The starting design is an antibody Fv that sits mainly against loops of its target, the bacterial small ribosomal subunit protein uS8.

Starting design: VH: QVQLVQSGAEVKKPGASVKVSCKASGYTSGLKIANWVRQAPRQGLEWMGMIGLARGVTRYAQKFKDRVTMTRDTSTSTVYMELSSLRSEDTAVYYCARTYQEGMNQYIAYWGQGTLVTVSS VL: DIVMTQTPLSLSVTPGQPASISCRSSESLEYSDGKTYLYWYLHKPGQPPQLLIYLVSNRYSGVPDRFSGSGSGTDFTLKISRVEAEDVGVYYCMQTDWGGSTFGGGTKVEIK

Target: MVTDPIGDMLIQIKNAYLARKKTVILPHSKMKEYLAKILKAEGYLSDIHVNGEDPKHDLELHLVYNNSEPALTDLKRKSKPGLRVYVGAGSIPMVVGGMGVAILSTSKGIMTGREAKKLKIGGELLCEVW

Modelled complex:
Amino acid sequence: MVTDPIGDMLIQIKNAYLARKKTVILPHSKMKEYLAKILKAEGYLSDIHVNGEDPKHDLELHLVYNNSEPALTDLKRKSKPGLRVYVGAGSIPMVVGGMGVAILSTSKGIMTGREAKKLKIGGELLCEVW
Amino acid sequence: QVQLVQSGAEVKKPGASVKVSCKASGYTSGLKIANWVRQAPRQGLEWMGMIGLARGVTRYAQKFKDRVTMTRDTSTSTVYMELSSLRSEDTAVYYCARTYQEGMNQYIAYWGQGTLVTVSS
Amino acid sequence: DIVMTQTPLSLSVTPGQPASISCRSSESLEYSDGKTYLYWYLHKPGQPPQLLIYLVSNRYSGVPDRFSGSGSGTDFTLKISRVEAEDVGVYYCMQTDWGGSTFGGGTKVEIK
Repeated sequence: MVTDPIGDMLIQIKNAYLARKKTVILPHSKMKEYLAKILKAEGYLSDIHVNGEDPKHDLELHLVYNNSEPALTDLKRKSKPGLRVYVGAGSIPMVVGGMGVAILSTSKGIMTGREAKKLKIGGELLCEVW
Repeated sequence: QVQLVQSGAEVKKPGASVKVSCKASGYTSGLKIANWVRQAPRQGLEWMGMIGLARGVTRYAQKFKDRVTMTRDTSTSTVYMELSSLRSEDTAVYYCARTYQEGMNQYIAYWGQGTLVTVSS
Repeated sequence: DIVMTQTPLSLSVTPGQPASISCRSSESLEYSDGKTYLYWYLHKPGQPPQLLIYLVSNRYSGVPDRFSGSGSGTDFTLKISRVEAEDVGVYYCMQTDWGGSTFGGGTKVEIK
């Protein structure tokens, strides 16, 4: 049983990059799909496919390599089911001097820290990726 | 040693577009971001935008966002800046510059030689 | 956008004398990671710009120790303890944030 499905997703992506895999296949959920869409928009995934038939769907994620170099260096899970982490707009971390990305769950949806700061809202800090 | 070599000078008419290239050679590990900076005659340096080399994400200065496009070709270590709808005030020397990341520090340290773009009627 | 204001616009200095250049930002340049993303550049005639100081006070490789940077928040200073002929050019402060970078207007340094 997985008590932190988002943390599990992030670790599987990190491990797939370390193993130089081209894809990662995960059980689908809406939360995972939203997070994957942000990772794609930020260039950490090249494509996302939802496969399968009702009631079971898989989330297929395609990794990014440039000249055999992975797009992902590392990531950190921040807010966890047993210990939530919230930040105000002024406290959103600048990940690796702005070269990485913070991902938040906000009242206006899941978004990057840069986008949340532009909207002047805070939220639950889900992870940092770089 | 890192070297950034830009494409040659260009003369354009108002309303045209220009595309400037910048190729990196040498030890390029750690060069994470390509920036474009220009200087018009008798003016200061003006940052135009950047493109992240690993992920292709762009950020543009508000002044240029509707007219500039930055792209990269990772296989040739080349970045491009295209500026459209040129005006006479776009006459400037255009520099590419790479942000270097060393551990947790980052700085723009490597600059191309500059490309003069002249816009005249 | 963050506005960077430099003073003076120009400086005429006798060789061997000190010079001081001020830079003020419209917003604090201190970030939650504990860093201040403020940089100094020199643009000499006929050359591309060159980095002098990064993160307020760190000299870039090969930069002589007569150059020093200081400041915090919104107020920053570049000092040259003894100006030499090779220091002629236009000095720029620059900030970097989430939305990009902004240069100051520049300070021209000349030898009397």

Numbering is sequential along each chain. Binder residues carry VH or VL, and unprefixed residues are the target's. CDR-H2 lies against E42, G43 and Y44, CDR-H1 and CDR-H3 meet M99, and the VL loops cover I92 through M94. Structures and binding changes alike come from computer prediction, and none has been measured.

## Step 1: VH R55K

VH R55 hydrogen-bonds to Y44 and the backbones of E42 and M99, and rests against G43 and Y44. Is the effect of VH R55K on predicted affinity positive, negative or null?

Result: Negative. Lysine keeps most of these contacts but loses the E42 backbone bond. Its single amine probably cannot bridge as widely as arginine's guanidinium group.

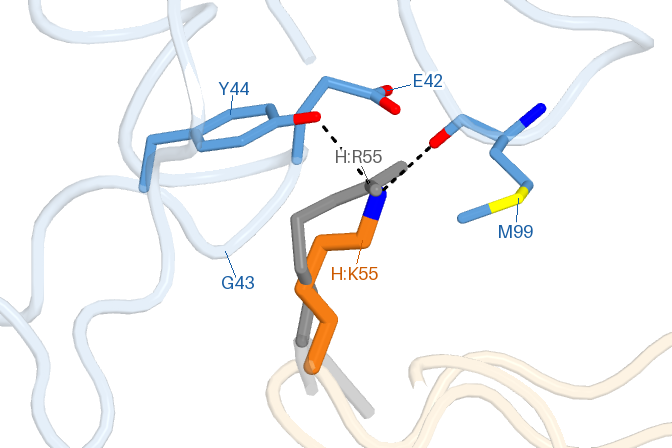
VH R55K beside E42, G43, Y44 and M99, with the old side chain gray, the new one orange and target residues blue. Throughout, dashed lines are the polar contacts of just the one model drawn; some don't hold up in repeat predictions, and the text doesn't count them.

## Step 2: VL S32G

VL S32, in CDR-L1, hydrogen-bonds to the I92 backbone. What would you anticipate from VL S32G?

Result: A large predicted improvement, making this the current lead. Glycine bonds backbone to backbone with I92, and VL Y31 gains contact with K117. Losing the side chain may let the loops fit more closely.

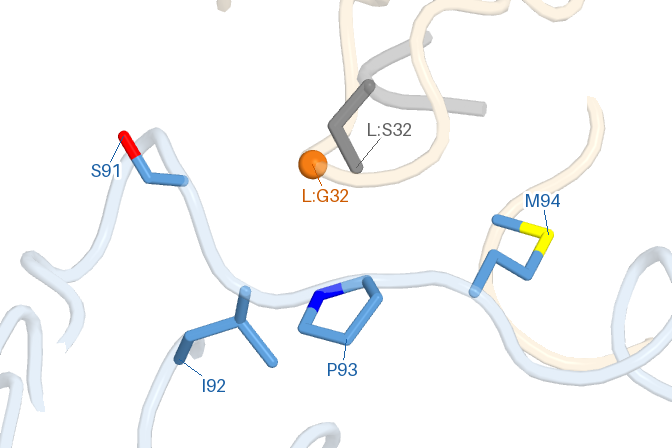
VL S32G beside S91, I92, P93 and M94.

## Step 3: VL G99D

VL G99, in CDR-L3, has no consistent target contact. Does VL G99D outperform the current lead?

Result: No, they are predicted to bind alike, and the swap is dropped. Aspartate forms salt bridges with R114 and K118, while K117 trades contact with VL Y31 for VL W98. The cost of stripping water from the charges may cancel their attraction.

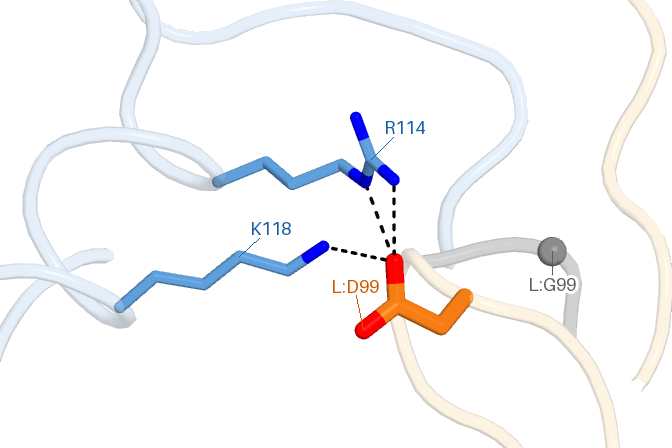
VL G99D near R114 and K118, with the old binder laid onto the new pose.

## Step 4: VH R55I

VH R55I puts a branched hydrocarbon where arginine bonds to E42, Y44 and M99. Would it be worth keeping?

Result: No, predicted binding declines sharply. Isoleucine touches G43 and V64, but its side chain cannot form hydrogen bonds, which likely explains the loss.

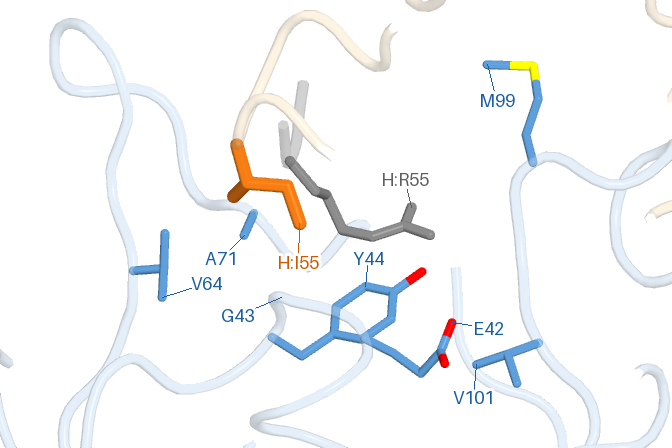
VH R55I amid E42, G43, Y44, V64 and M99.

## Step 5: VH K32L/R55T

VH K32, in CDR-H1, leans on M99, whose backbone VH R55 holds. With VH K32L/R55T, would binding suffer?

Result: Yes, it is predicted to suffer. Leucine only grazes M99, and threonine meets G43 and Y44 without arginine's hydrogen bonds. A new bond from VH R72 to N66 apparently cannot compensate, though neither swap can be blamed alone.

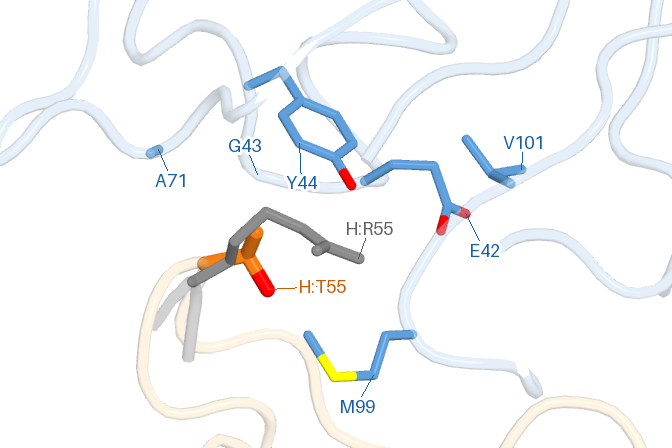
VH R55T near E42, G43, Y44 and M99.

## Step 6: VH I33G/G52I

VH I33, in CDR-H1, touches M99, while VH G52, in CDR-H2, makes no lasting contact. Is the effect of VH I33G/G52I positive, negative or null?

Result: Strongly positive in the prediction, and the pair joins the current lead. VH G33 scarcely reaches M99, but VH I52 and VH M50 now press against it. VH R55 adds a salt bridge to E42, and VH R72 bonds to N66. Moving the bulk between loops plausibly gives M99 a better hydrophobic seat, although the swaps are tested only together.

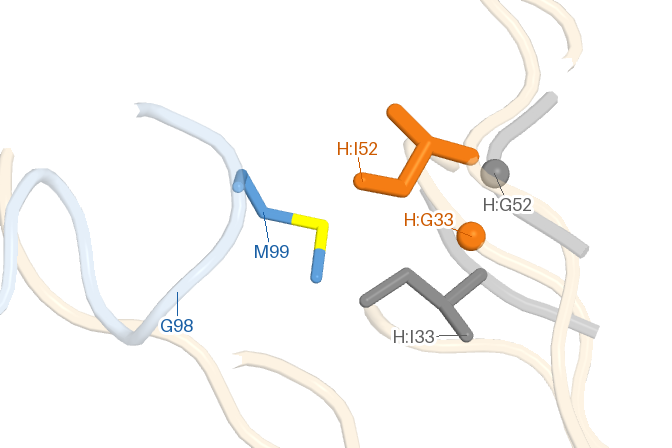
VH I33G/G52I beside G98 and M99.

## Step 7: VH V57K / VL D33N

VH V57, in CDR-H2, rests on E42, and VL D33, in CDR-L1, on P93 and M94. What would you expect from VH V57K / VL D33N?

Result: Essentially no change in modelled binding, so neither is kept. Lysine forms a salt bridge with E42 and bonds to the A41 backbone, and asparagine bonds to the M94 backbone. However, VH R59 loses its own E42 bridge and some packing on M99 and K117 disappears, suggesting an even trade.

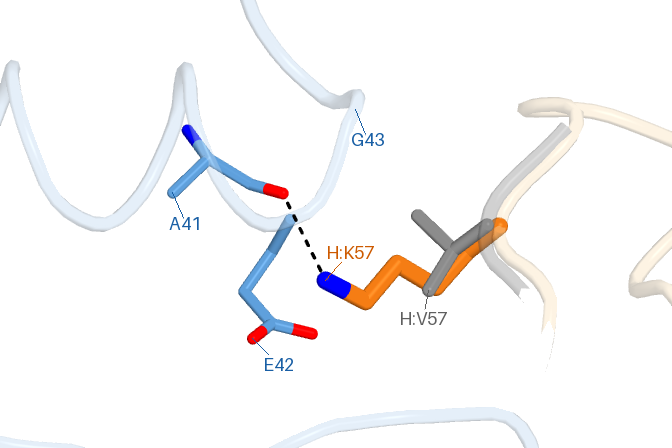
VH V57K beside A41, E42 and G43.

## Step 8: VL G32N/D33F

VL G32 bonds to the I92 backbone, and VL D33 lies against P93 and M94. Does VL G32N/D33F outperform the current lead?

Result: No, it is predicted to underperform. Asparagine touches P93 but loses the I92 bond, and phenylalanine only brushes P93. Together the larger side chains may spoil the close backbone approach.

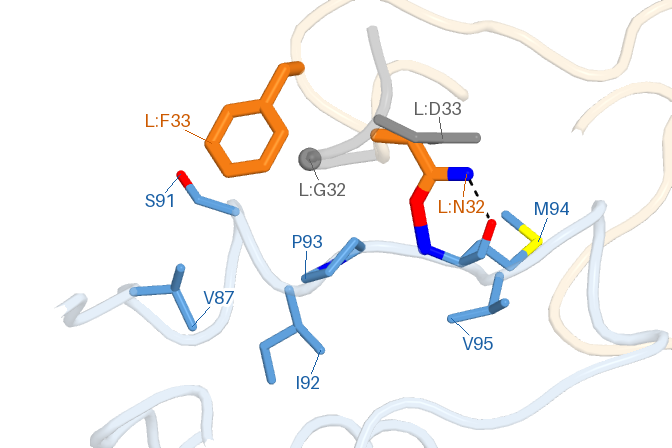
VL G32N/D33F near I92, P93 and M94.

## Step 9: VH R55M

VH R55 now pairs with the charge of E42 besides making its hydrogen bonds. Would VH R55M be worth adopting?

Result: No, computed binding declines. Methionine preserves the packing against G43 and Y44 but none of the polar bonds, so length alone seems insufficient.

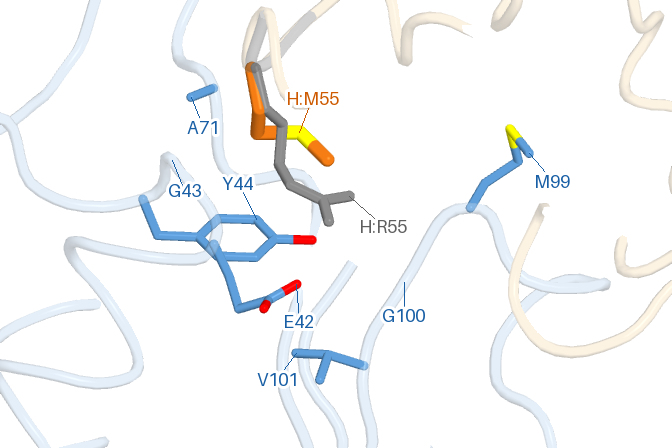
VH R55M among E42, G43, Y44 and M99.

## Step 10: VH Q106A / VL W98F

VH Q106, in CDR-H3, bonds to the G97 backbone. VL W98, in CDR-L3, covers I92, P93, M94, G113 and R114. Would binding suffer with VH Q106A / VL W98F?

Result: No, predicted binding improves, and both swaps enter the current lead. Alanine meets V96, while phenylalanine keeps tryptophan's partners and adds K117. VH M104 reaches W130, and VL E27 forms a salt bridge with K117. Smaller side chains may let the loops settle, but the credit cannot be divided.

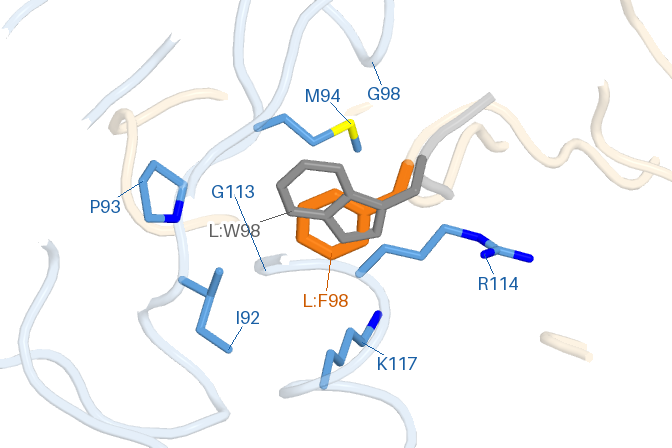
VL W98F against I92, P93, M94, G113, R114 and K117.

## Step 11: VH L53W / VL E30V

VH L53, in CDR-H2, just skims N66, as VL E30, in CDR-L1, does G90. Is the effect of VH L53W / VL E30V positive, negative or null?

Result: Null for predicted affinity, so the current lead stands. Tryptophan finds no stable partner, valine stays marginal to G90, and VH I52 loses its M99 contact. Both swapped positions seem too peripheral to matter much.

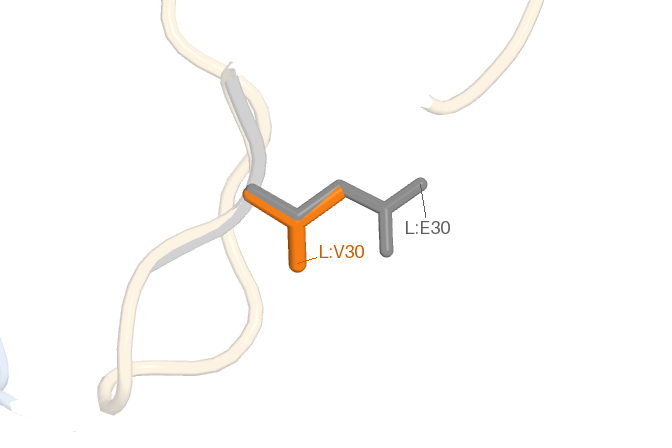
VL E30V, with no target residue close enough to draw.

## Step 12: VH R55Y / VL T96V

VH R55 links E42, Y44 and M99, while VL T96, in CDR-L3, hardly reaches M94 and G97. What would you anticipate from VH R55Y / VL T96V?

Result: A steep predicted decline. Tyrosine retains packing and the M99 backbone bond, but not the polar links to E42 and Y44. VH R59 also loses its E42 bridge. Given the single swaps at VH R55, losing arginine is the likelier cause.

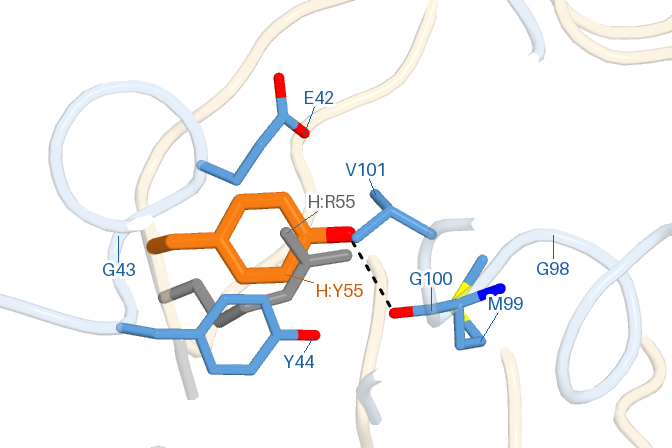
VH R55Y beside E42, G43, Y44 and M99.

## Step 13: VH M50I / VL G99K

VH M50, in CDR-H2, presses on M99, and VL G99 lightly touches G98. Does VH M50I / VL G99K outperform the current lead?

Result: No, their computed binding is similar, and neither swap stays. Isoleucine only grazes M99, and lysine finds no steady partner. VH I52 slips off M99 and polar links to K117 vanish, so the contacts do not explain why binding is expected to hold.

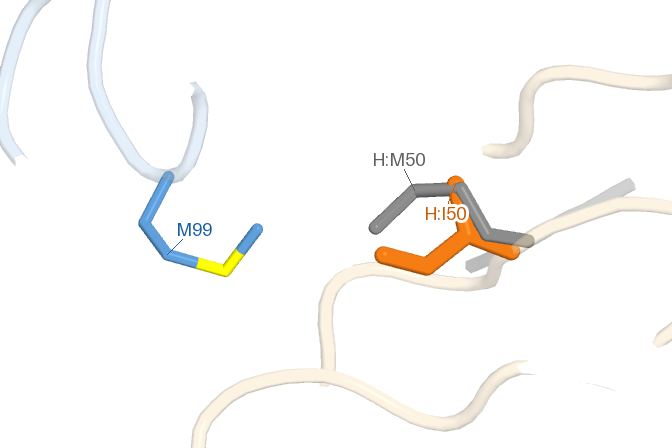
VH M50I next to M99.

## Step 14: VH M104K

VH M104, in CDR-H3, lies on V96 and W130. Would VH M104K be worth keeping?

Result: Not especially; predicted binding barely changes, and methionine stays. Lysine merely brushes V96 and G97, and VH A106 loses V96. This hydrophobic patch apparently contributes little.

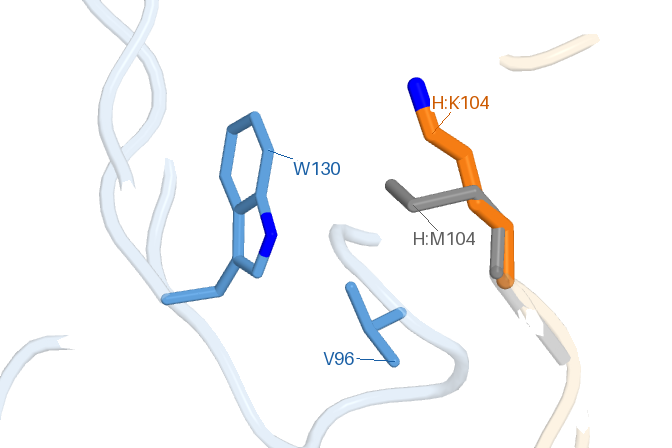
VH M104K near V96 and W130.

## Step 15: VH V57K/M104P

VH V57 touches E42, and VH M104 touches V96 and W130. With VH V57K/M104P, would binding suffer?

Result: No, it is expected to hold steady, leaving the current lead unchanged. Lysine again bonds to A41 and takes over the E42 bridge from VH R59, probably an exchange with no net gain. Proline makes only faint contact with V96 and G97.

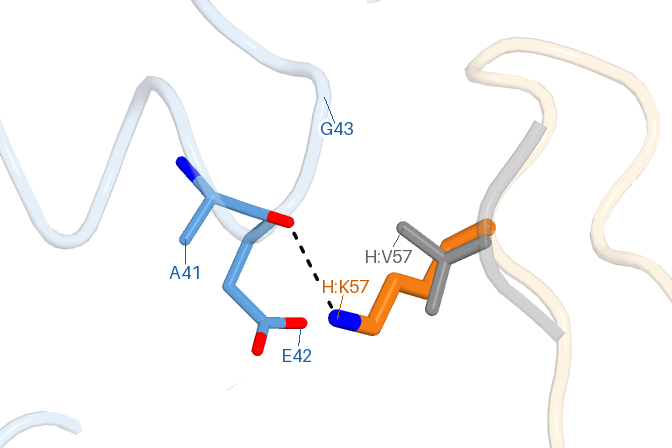
VH V57K alongside A41, E42 and G43.

## What this target wants

The best design carries VH I33G/G52I/Q106A and VL S32G/W98F. It is predicted to bind far better than the start, with a confidently modelled interface.

Best design: VH: QVQLVQSGAEVKKPGASVKVSCKASGYTSGLKGANWVRQAPRQGLEWMGMIILARGVTRYAQKFKDRVTMTRDTSTSTVYMELSSLRSEDTAVYYCARTYQEGMNAYIAYWGQGTLVTVSS VL: DIVMTQTPLSLSVTPGQPASISCRSSESLEYGDGKTYLYWYLHKPGQPPQLLIYLVSNRYSGVPDRFSGSGSGTDFTLKISRVEAEDVGVYYCMQTDFGGSTFGGGTKVEIK

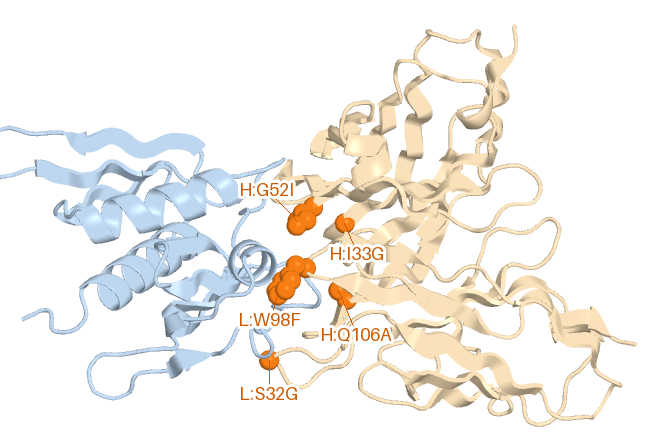
The whole final complex, with the target pale blue, the binder pale orange and side chains that differ from the start as orange spheres.

The predictions favor arginine at VH 55, where one side chain ties together E42, Y44 and the M99 backbone. They favor a hydrophobic seat for M99, with isoleucine at VH 52 paired with glycine at VH 33. Along I92 to M94, they prefer glycine at VL 32 for backbone pairing, and the compact aromatic phenylalanine at VL 98, tested together with alanine at VH 106.

They argue against replacing VH R55, even with lysine, and against enlarging VL 32 and VL 33 together. New salt bridges from VH 57 or VL 99 bring no predicted gain, and VH 53, VH 104 and VL 30 appear tolerant. Close fit against the target's loops seems to count for more than added charge.